Interviewer: The target is a C-type lectin domain-containing protein from Chrysomelinae, a group of leaf beetles.
Target sequence: MLFDYIYHFKNSKNMVRVAIYQIYFLFLCSLTSTLVIATRKDEGWERVYANNITSVIPLHYYGGKSYYMGTHFRATYHQAIAFCEQIHMTLLSIRSYEENERIYKFIREASVGNEYWTSGTRLVDGFSWLWLPYGERIDYTNWSNGQPSDVNEKCLQLWVVNGKLHWNDRPCDVKFWFICERFDNANVGPSF
Starting binder sequence: EEEEEEDEEEEEEAAEIVELMLEETGDEEMVEEFLITFRFLKRNGSDPEDIERFFEYFEEKLR

Co-folded model of the target and the binder:
Amino acid sequence: MLFDYIYHFKNSKNMVRVAIYQIYFLFLCSLTSTLVIATRKDEGWERVYANNITSVIPLHYYGGKSYYMGTHFRATYHQAIAFCEQIHMTLLSIRSYEENERIYKFIREASVGNEYWTSGTRLVDGFSWLWLPYGERIDYTNWSNGQPSDVNEKCLQLWVVNGKLHWNDRPCDVKFWFICERFDNANVGPSF
Amino acid sequence: EEEEEEDEEEEEEAAEIVELMLEETGDEEMVEEFLITFRFLKRNGSDPEDIERFFEYFEEKLR
Repeated sequence: MLFDYIYHFKNSKNMVRVAIYQIYFLFLCSLTSTLVIATRKDEGWERVYANNITSVIPLHYYGGKSYYMGTHFRATYHQAIAFCEQIHMTLLSIRSYEENERIYKFIREASVGNEYWTSGTRLVDGFSWLWLPYGERIDYTNWSNGQPSDVNEKCLQLWVVNGKLHWNDRPCDVKFWFICERFDNANVGPSF
Repeated sequence: EEEEEEDEEEEEEAAEIVELMLEETGDEEMVEEFLITFRFLKRNGSDPEDIERFFEYFEEKLR
């Protein structure tokens, strides 16, 4: 059965992978419906795939965190949160000058653009800047001059200006690149 | 009906890109990154322009 293809296994033969994508190529309408039905029957399959995604995607490492550079599409603040959650990560927080400088280095290496979402927001109460998902108060800051500037701009964006990575408040529905994070050491998470 | 045809064109282009990725690189990590992202964009009802930029990103990596 074509929808029985197991392309999530690393040992899958090229023939199986090609057959799956030949389905998209040759018999799109009817095989797409078949694939949709198969994926619905295999909801646990999608969860297993999503649970393993961080082991097979390109990550950067610094200071006990893993980072995923969301440079292949632009997202609103909430879309970025949702994508990071889908890959079992969270949207970026920056907690030190040294981390800010390393993120800048990752942005330069990616070479796709200068504007990125973080998890920082004041949506929760309208005035406190917090890192989500845990609602931690933002202590270290690197706002650009005159930022944050507008009560309607409630989400924290990074931007590269004058060879530096600075922070800006922006409307949460604007689309930017984004960065996901995950703490590599489980002891950091459970110690709460 | 026109939206259904656009979806079919996008799915066909996605399949072509994946086929090229497998033939040119054999990079399973790149294919999985592409697929998880494509499914996300379709699930969220992303604009065709965003999907086109996403395709261009991966096509450029194959050059």
All structures and all effects on binding discussed here are computed, read from how a structure prediction model scores the interface, and none is measured. The first step makes two substitutions in the binder's helix 1: E to L at position 12 and A to V at position 15. What happens?

Designer: Predicted binding is essentially unchanged, so the starting design remains the working design. E12 has only a marginal contact with the target's F25, and L12 loses it. A15 has no lasting contact, and V15 gains just a slight one with the target's L2. Both positions probably lie too far out for a greasier side chain to matter much.

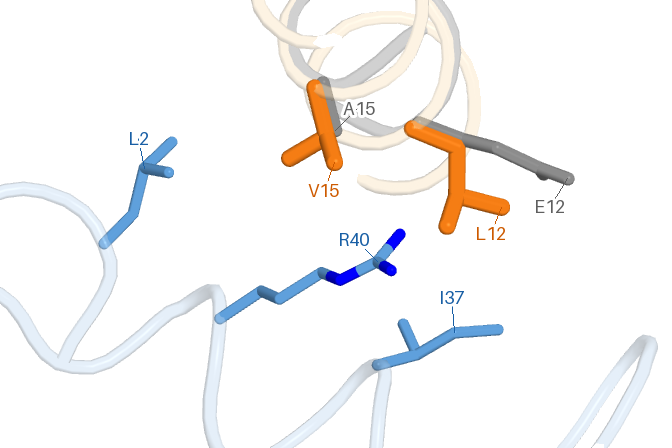
E to L at position 12 and A to V at position 15, old side chains gray and new ones orange, near the target's L2, I37 and R40 in blue. The close-ups each come from a single predicted structure, whose polar contacts are dashed; a bond that most other predictions lack is treated as absent in the text.

Interviewer: Next is helix 2, with E to N at position 29. How does that substitution do?

Designer: It is predicted to be helpful, and N29 is carried forward. The residue rests against the target's V56 both before and after, so the contacts alone don't explain the gain. One possible reason is charge: asparagine is polar but neutral, which may sit more easily beside a greasy valine than glutamate does.

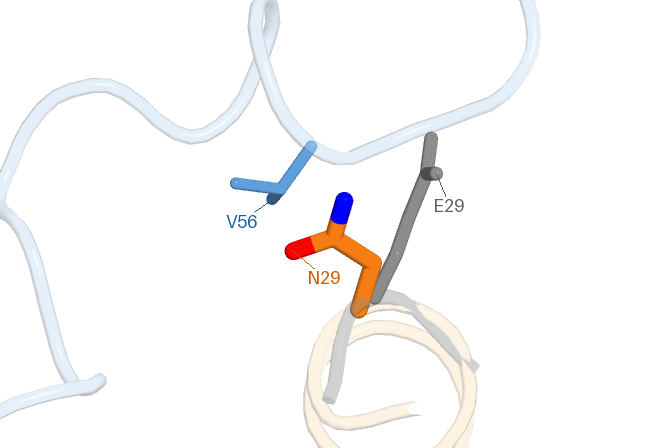
E to N at position 29, with the target's V56.

Interviewer: Staying in helix 2, the next step is R to H at position 39. Where does that lead?

Designer: The modelled interface deteriorates, and R39 stays. The arginine has no lasting contact in the working design, whereas H39 lies against the target's N51. Elsewhere, the binder's I36 loses its contact with the target's Q86. That loss may outweigh the new contact, though this is only an inference.

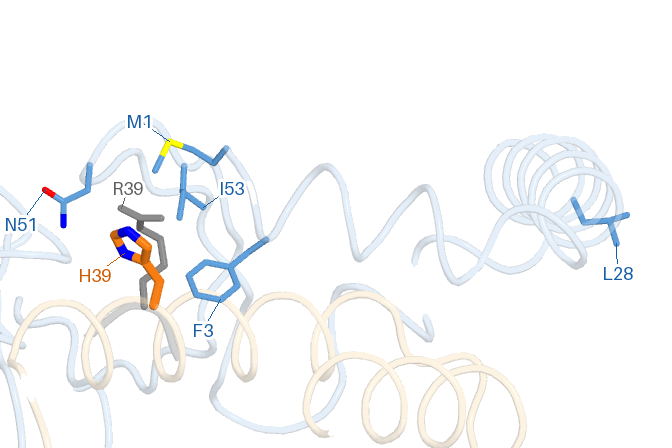
R to H at position 39, with the target's M1, F3, L28, N51 and I53.

Interviewer: Now two substitutions together in helix 2: F to I at position 40 and N to S at position 44. What is the result?

Designer: Computed binding goes down by a large margin, and the pair is dropped. F40 touches the target's F73, Q79, A82, F83 and Q86; I40 keeps only Q79, A82 and F83. S44 does better locally, with a hydrogen bond to Q79 where N44 had a marginal contact. Other contacts shift too, and the binder's I36 loses its backbone hydrogen bond to Q86. Isoleucine has no aromatic ring to fill the space between F73 and F83, a likely factor, but the step can't separate the two substitutions.

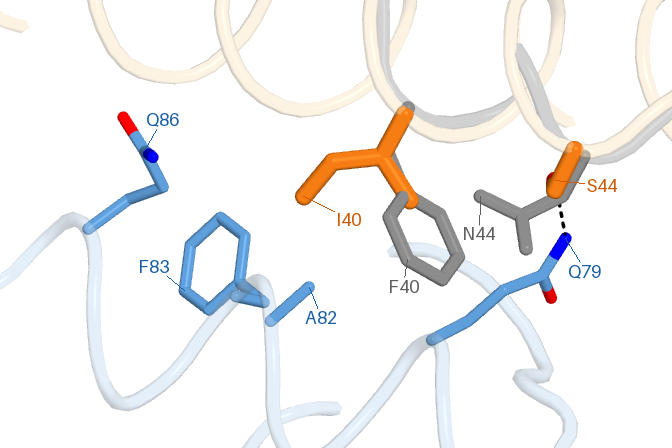
F to I at position 40 and N to S at position 44, with the target's Q79, A82, F83 and Q86.

Interviewer: Position 44 comes up again, this time alone, as N to D. Does it change anything?

Designer: It is predicted to be harmless, with no real gain, so N44 stays. Both N44 and D44 have only a marginal contact with the target's Q79. With so little contact at stake, the added negative charge probably has little to act on.

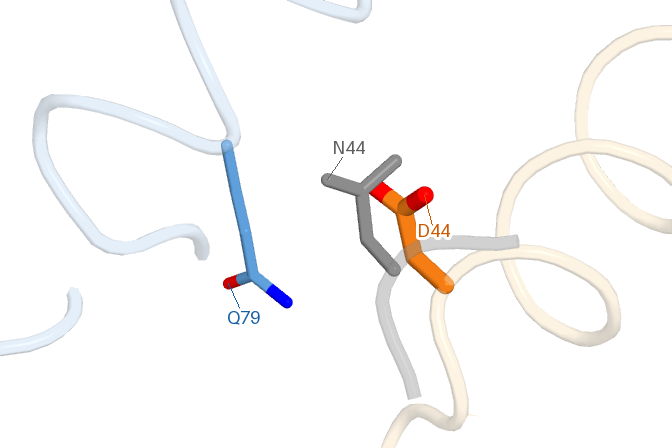
N to D at position 44, with the target's Q79.

Interviewer: Back to position 39, now R to G. What do the predictions say?

Designer: They call it harmful, and R39 is kept again. Neither residue has a lasting contact of its own, but two others disappear: the binder's E33 no longer rests against the target's Y68, nor Y57 against T71. Glycine makes a helix more flexible, which may loosen the surface that holds those residues in place.

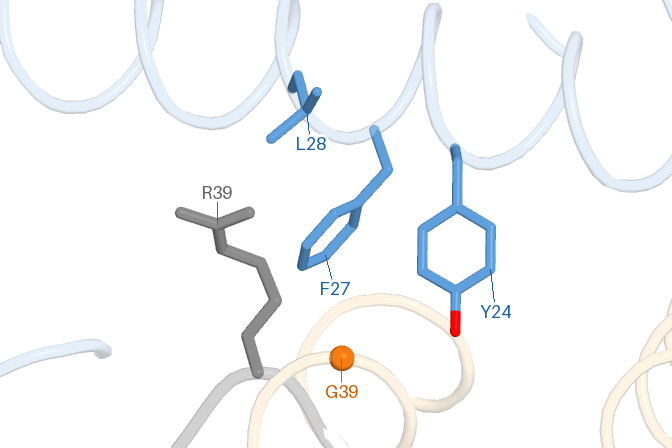
R to G at position 39, with the target's Y24, F27 and L28.

Interviewer: And E to Q at position 11, in helix 1?

Designer: The substitution leaves predicted binding where it was, and the working design keeps E11. Neither side chain has a lasting contact with the target, so removing the charge would be expected to matter little.

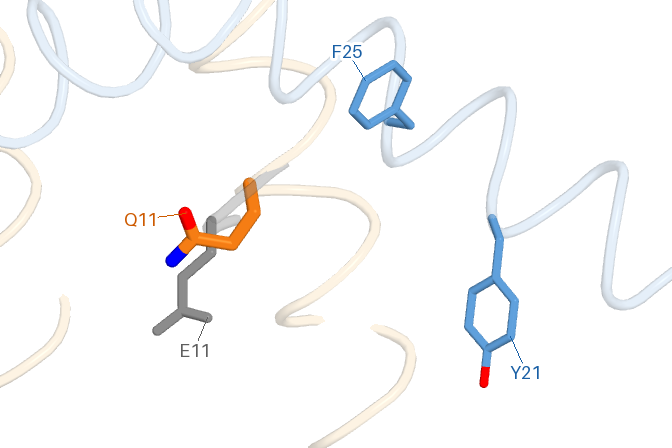
E to Q at position 11, with the target's Y21 and F25.

Interviewer: The next step moves to helix 3, with F to M at position 54 and Y to R at position 57. How does the pair fare?

Designer: The pair is predicted to bind better, and both substitutions are carried forward. M54 still lies against the target's H72, as F54 did. Y57 touches T71 and H72, while R57 touches H72 and W177. The binder's K61 also gains a hydrogen bond to H72. There are losses: T37 gives up its contacts with H72, and I36 its contact with Q86. The new contacts around H72 and W177 may outweigh these, but the credit can't be divided between the two substitutions.

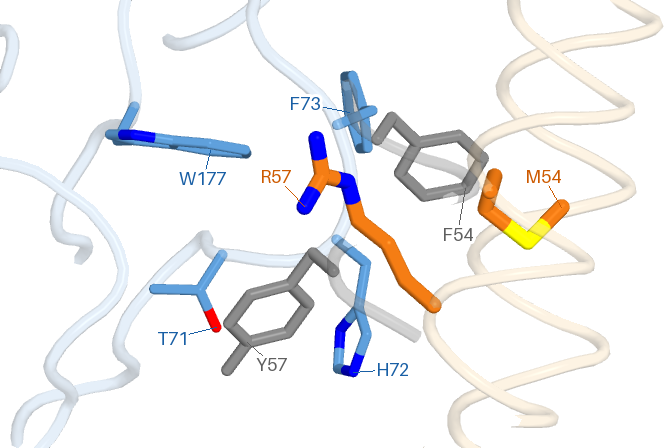
F to M at position 54 and Y to R at position 57, with the target's T71, H72, F73 and W177.

Interviewer: Helix 2 again: F to L at position 40 together with L to S at position 41. What comes of it?

Designer: Predicted binding is sharply reduced, and the working design stands. F40 sits among the target's F73, A82, F83 and Q86, and L40 holds on to only F83 and Q86. S41 still touches F73, as L41 does. N44 gains hydrogen bonds to Q79 and Q86, yet I36 loses its backbone bond to Q86. Replacing two greasy side chains with a smaller one and a polar one probably weakens the grip on F73, though which matters more is unresolved.

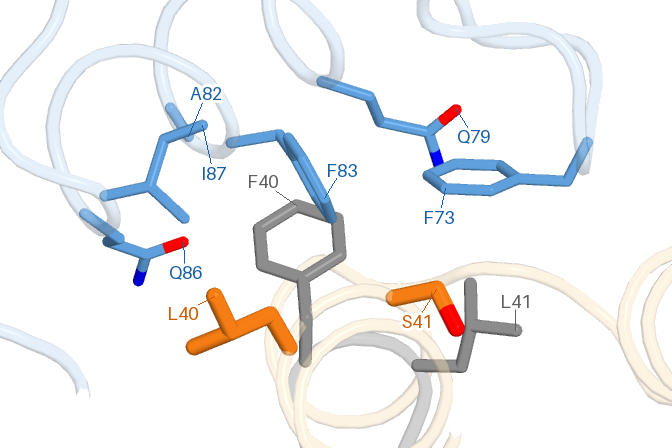
F to L at position 40 and L to S at position 41, with the target's F73, Q79, A82, F83, Q86 and I87.

Interviewer: What about A to E at position 15, back in helix 1?

Designer: Computed binding stays level, and A15 remains. Neither residue has a lasting contact with the target. As with valine here, the side chain is probably too remote to count for much.

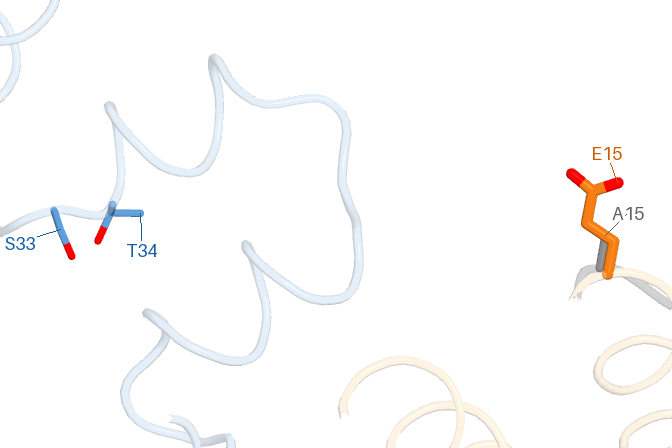
A to E at position 15, with the target's S33 and T34.

Interviewer: Then a step with E to R at position 19, in helix 1, and L to P at position 41, in helix 2. What does it do?

Designer: It is predicted to bind far worse, and neither substitution is kept. The model no longer places the binder reliably, so there are no new contacts to interpret. In the working design E19 has no lasting contact, while L41 lies against the target's F73. Proline tends to break helices, which makes P41 the likelier culprit, but the two were never tried apart.

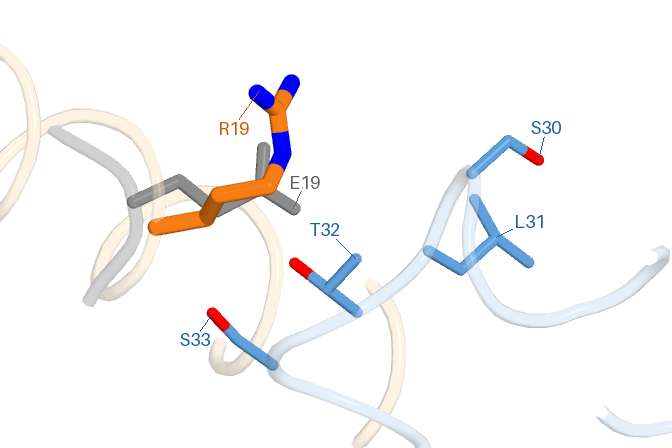
E to R at position 19, laid onto the working design's pose, with the target's S30, L31, T32 and S33.

Interviewer: The next substitution is in the loop after helix 2, S to F at position 46. What is its effect?

Designer: The modelled interface improves, and F46 joins the working design. S46 has no lasting contact, whereas F46 lies against the target's F73 and Q79. A large aromatic ring probably covers greasy surface that a small polar serine leaves open.

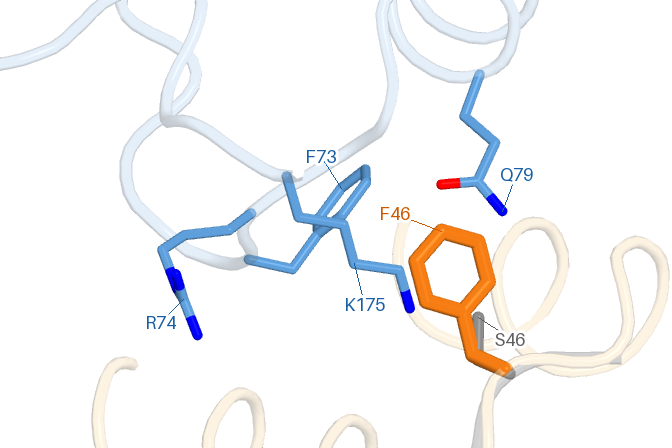
S to F at position 46, with the target's F73, R74, Q79 and K175.

Interviewer: Now I to S at position 36, in helix 2, with F to L at position 58, in helix 3. What follows?

Designer: Computed binding falls steeply, and both substitutions are dropped. Again the model can't settle on a placement. In the working design I36 touches the target's I53 and F83 and makes a backbone hydrogen bond to Q86, while F58 lies against H72. A small polar serine is a poor match for I53 and F83, which may explain much of the loss, but F58 to L could contribute.

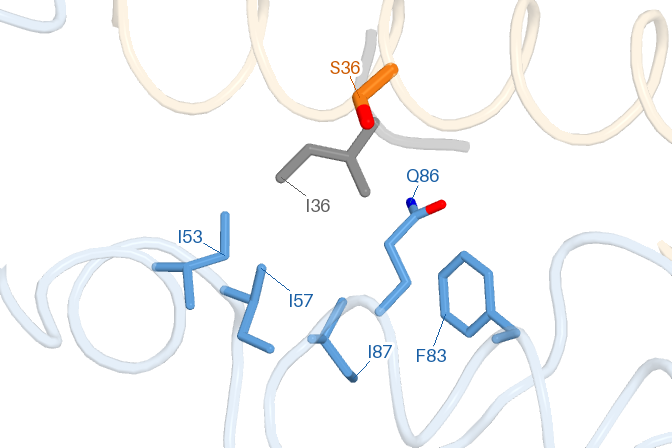
I to S at position 36, laid onto the working design's pose, with the target's I53, I57, F83, Q86 and I87.

Interviewer: Another pair: E to R at position 33, in helix 2, and F to M at position 46, in the loop. What do they do?

Designer: Together they are strongly harmful by prediction, so E33 and F46 stay. E33 touches the target's I57, P58 and Y68, with a hydrogen bond to Y68. R33 loses Y68 altogether, though it keeps I57 and P58, reaches V56 and bonds to that residue's backbone. M46 still meets F73 and Q79, as F46 does. Losing the link to Y68 is a plausible cause, but the pair can't prove it.

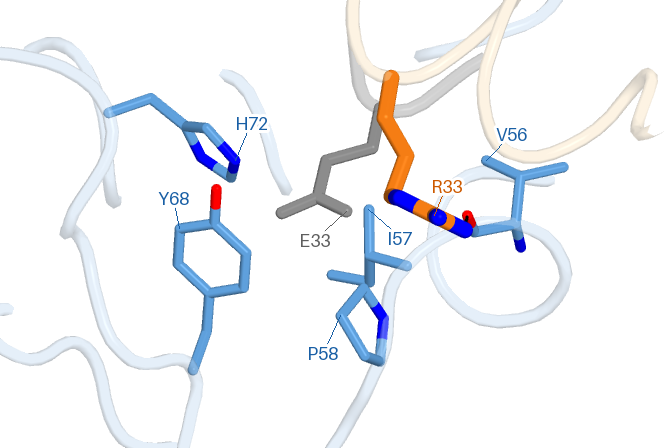
E to R at position 33, with the target's V56, I57, P58, Y68 and H72.

Interviewer: What about L to V at position 22, near the end of helix 1?

Designer: This small substitution is predicted to bind much worse, and L22 is retained. L22 has only a marginal contact with the target's F3, while V22 lies against W45, so the local contacts don't explain the drop. The binder as a whole settles into a different pose, which may be where the loss arises.

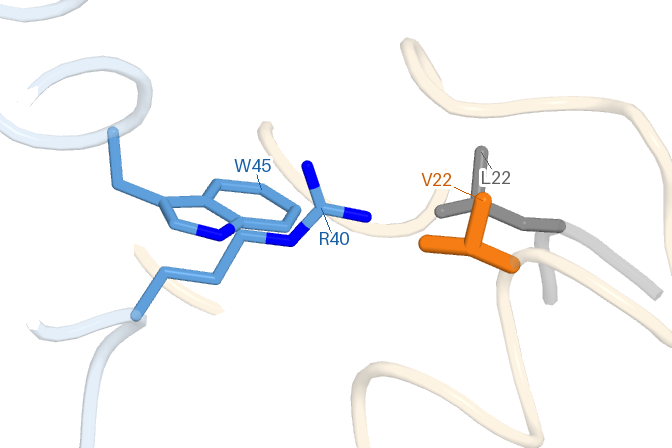
L to V at position 22, with the target's R40 and W45.

Interviewer: And E to A at position 32 with I to F at position 36, both in helix 2?

Designer: Predicted binding is improved, and both are carried forward. E32 rests against the target's V56; A32 has only light contacts, with G44, R47, V48, I53 and V56. I36 touches I53 and F83 and has its backbone bond to Q86. F36 gives up that bond but lies against V48, I53, F83, Q86 and I87. The broader greasy contact of phenylalanine is a likely reason, though A32 may contribute as well.

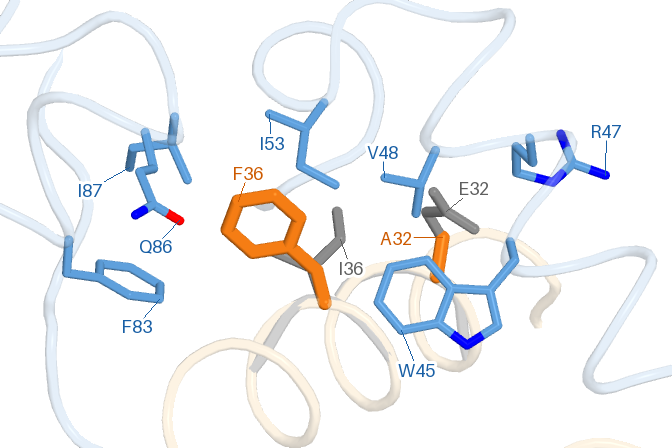
E to A at position 32 and I to F at position 36, with the target's W45, R47, V48, I53, F83, Q86 and I87.

Interviewer: Which design stands as the best overall?

Designer: The one that now carries A32 and F36, along with N29, F46, M54 and R57. Its computed binding is far better than the starting design's.
Final binder sequence: EEEEEEDEEEEEEAAEIVELMLEETGDENMVAEFLFTFRFLKRNGFDPEDIERMFERFEEKLR

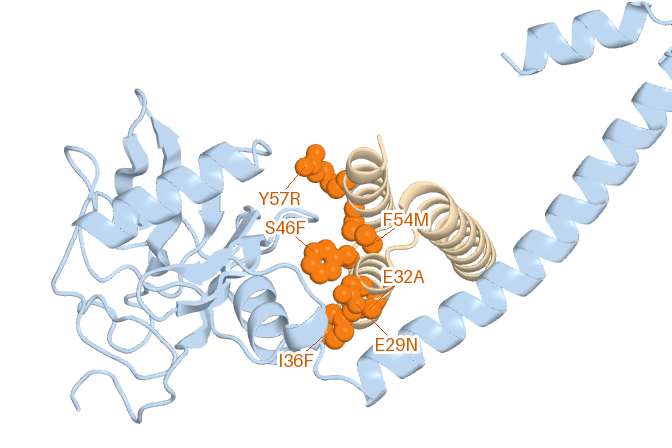
The whole final complex, target pale blue and binder pale orange, with the side chains that differ from the start as orange spheres.

Interviewer: So what does this target want from a binder?

Designer: The predictions favor a greasy, largely aromatic face on helix 2. Positions 36 and 40 are its core, meeting the target's I53, F83 and neighboring residues. Phenylalanine is the best residue seen at both. Isoleucine and leucine at 40 each came with large losses, as did serine at 36, though always alongside another substitution. L41 adds contact with F73, and serine or proline there also belonged to failing pairs. In the loop, F46 extends the cover over F73 and Q79, and is clearly preferred to serine.

Polar groups matter at the edges. E33 is worth keeping for its hydrogen bond to Y68, with the caveat that arginine was tried only with a second substitution. R39 should stay, since histidine and glycine are each predicted to be harmful alone; in the final model it touches W45 and bonds to Y49. At 29, neutral asparagine is favored over glutamate.

On helix 3, M54, R57, F58 and K61 gather around H72. Methionine and arginine are favored there as a pair, not individually. D50 forms a salt bridge with K175, but was never varied.

L22 also deserves care, because even valine disturbs the predicted pose. By contrast, positions 11 and 15, and aspartate at 44, make little difference. The main things to avoid are small or polar side chains in the greasy core, and proline or glycine within helix 2. Whether any of these designs truly binds remains unknown.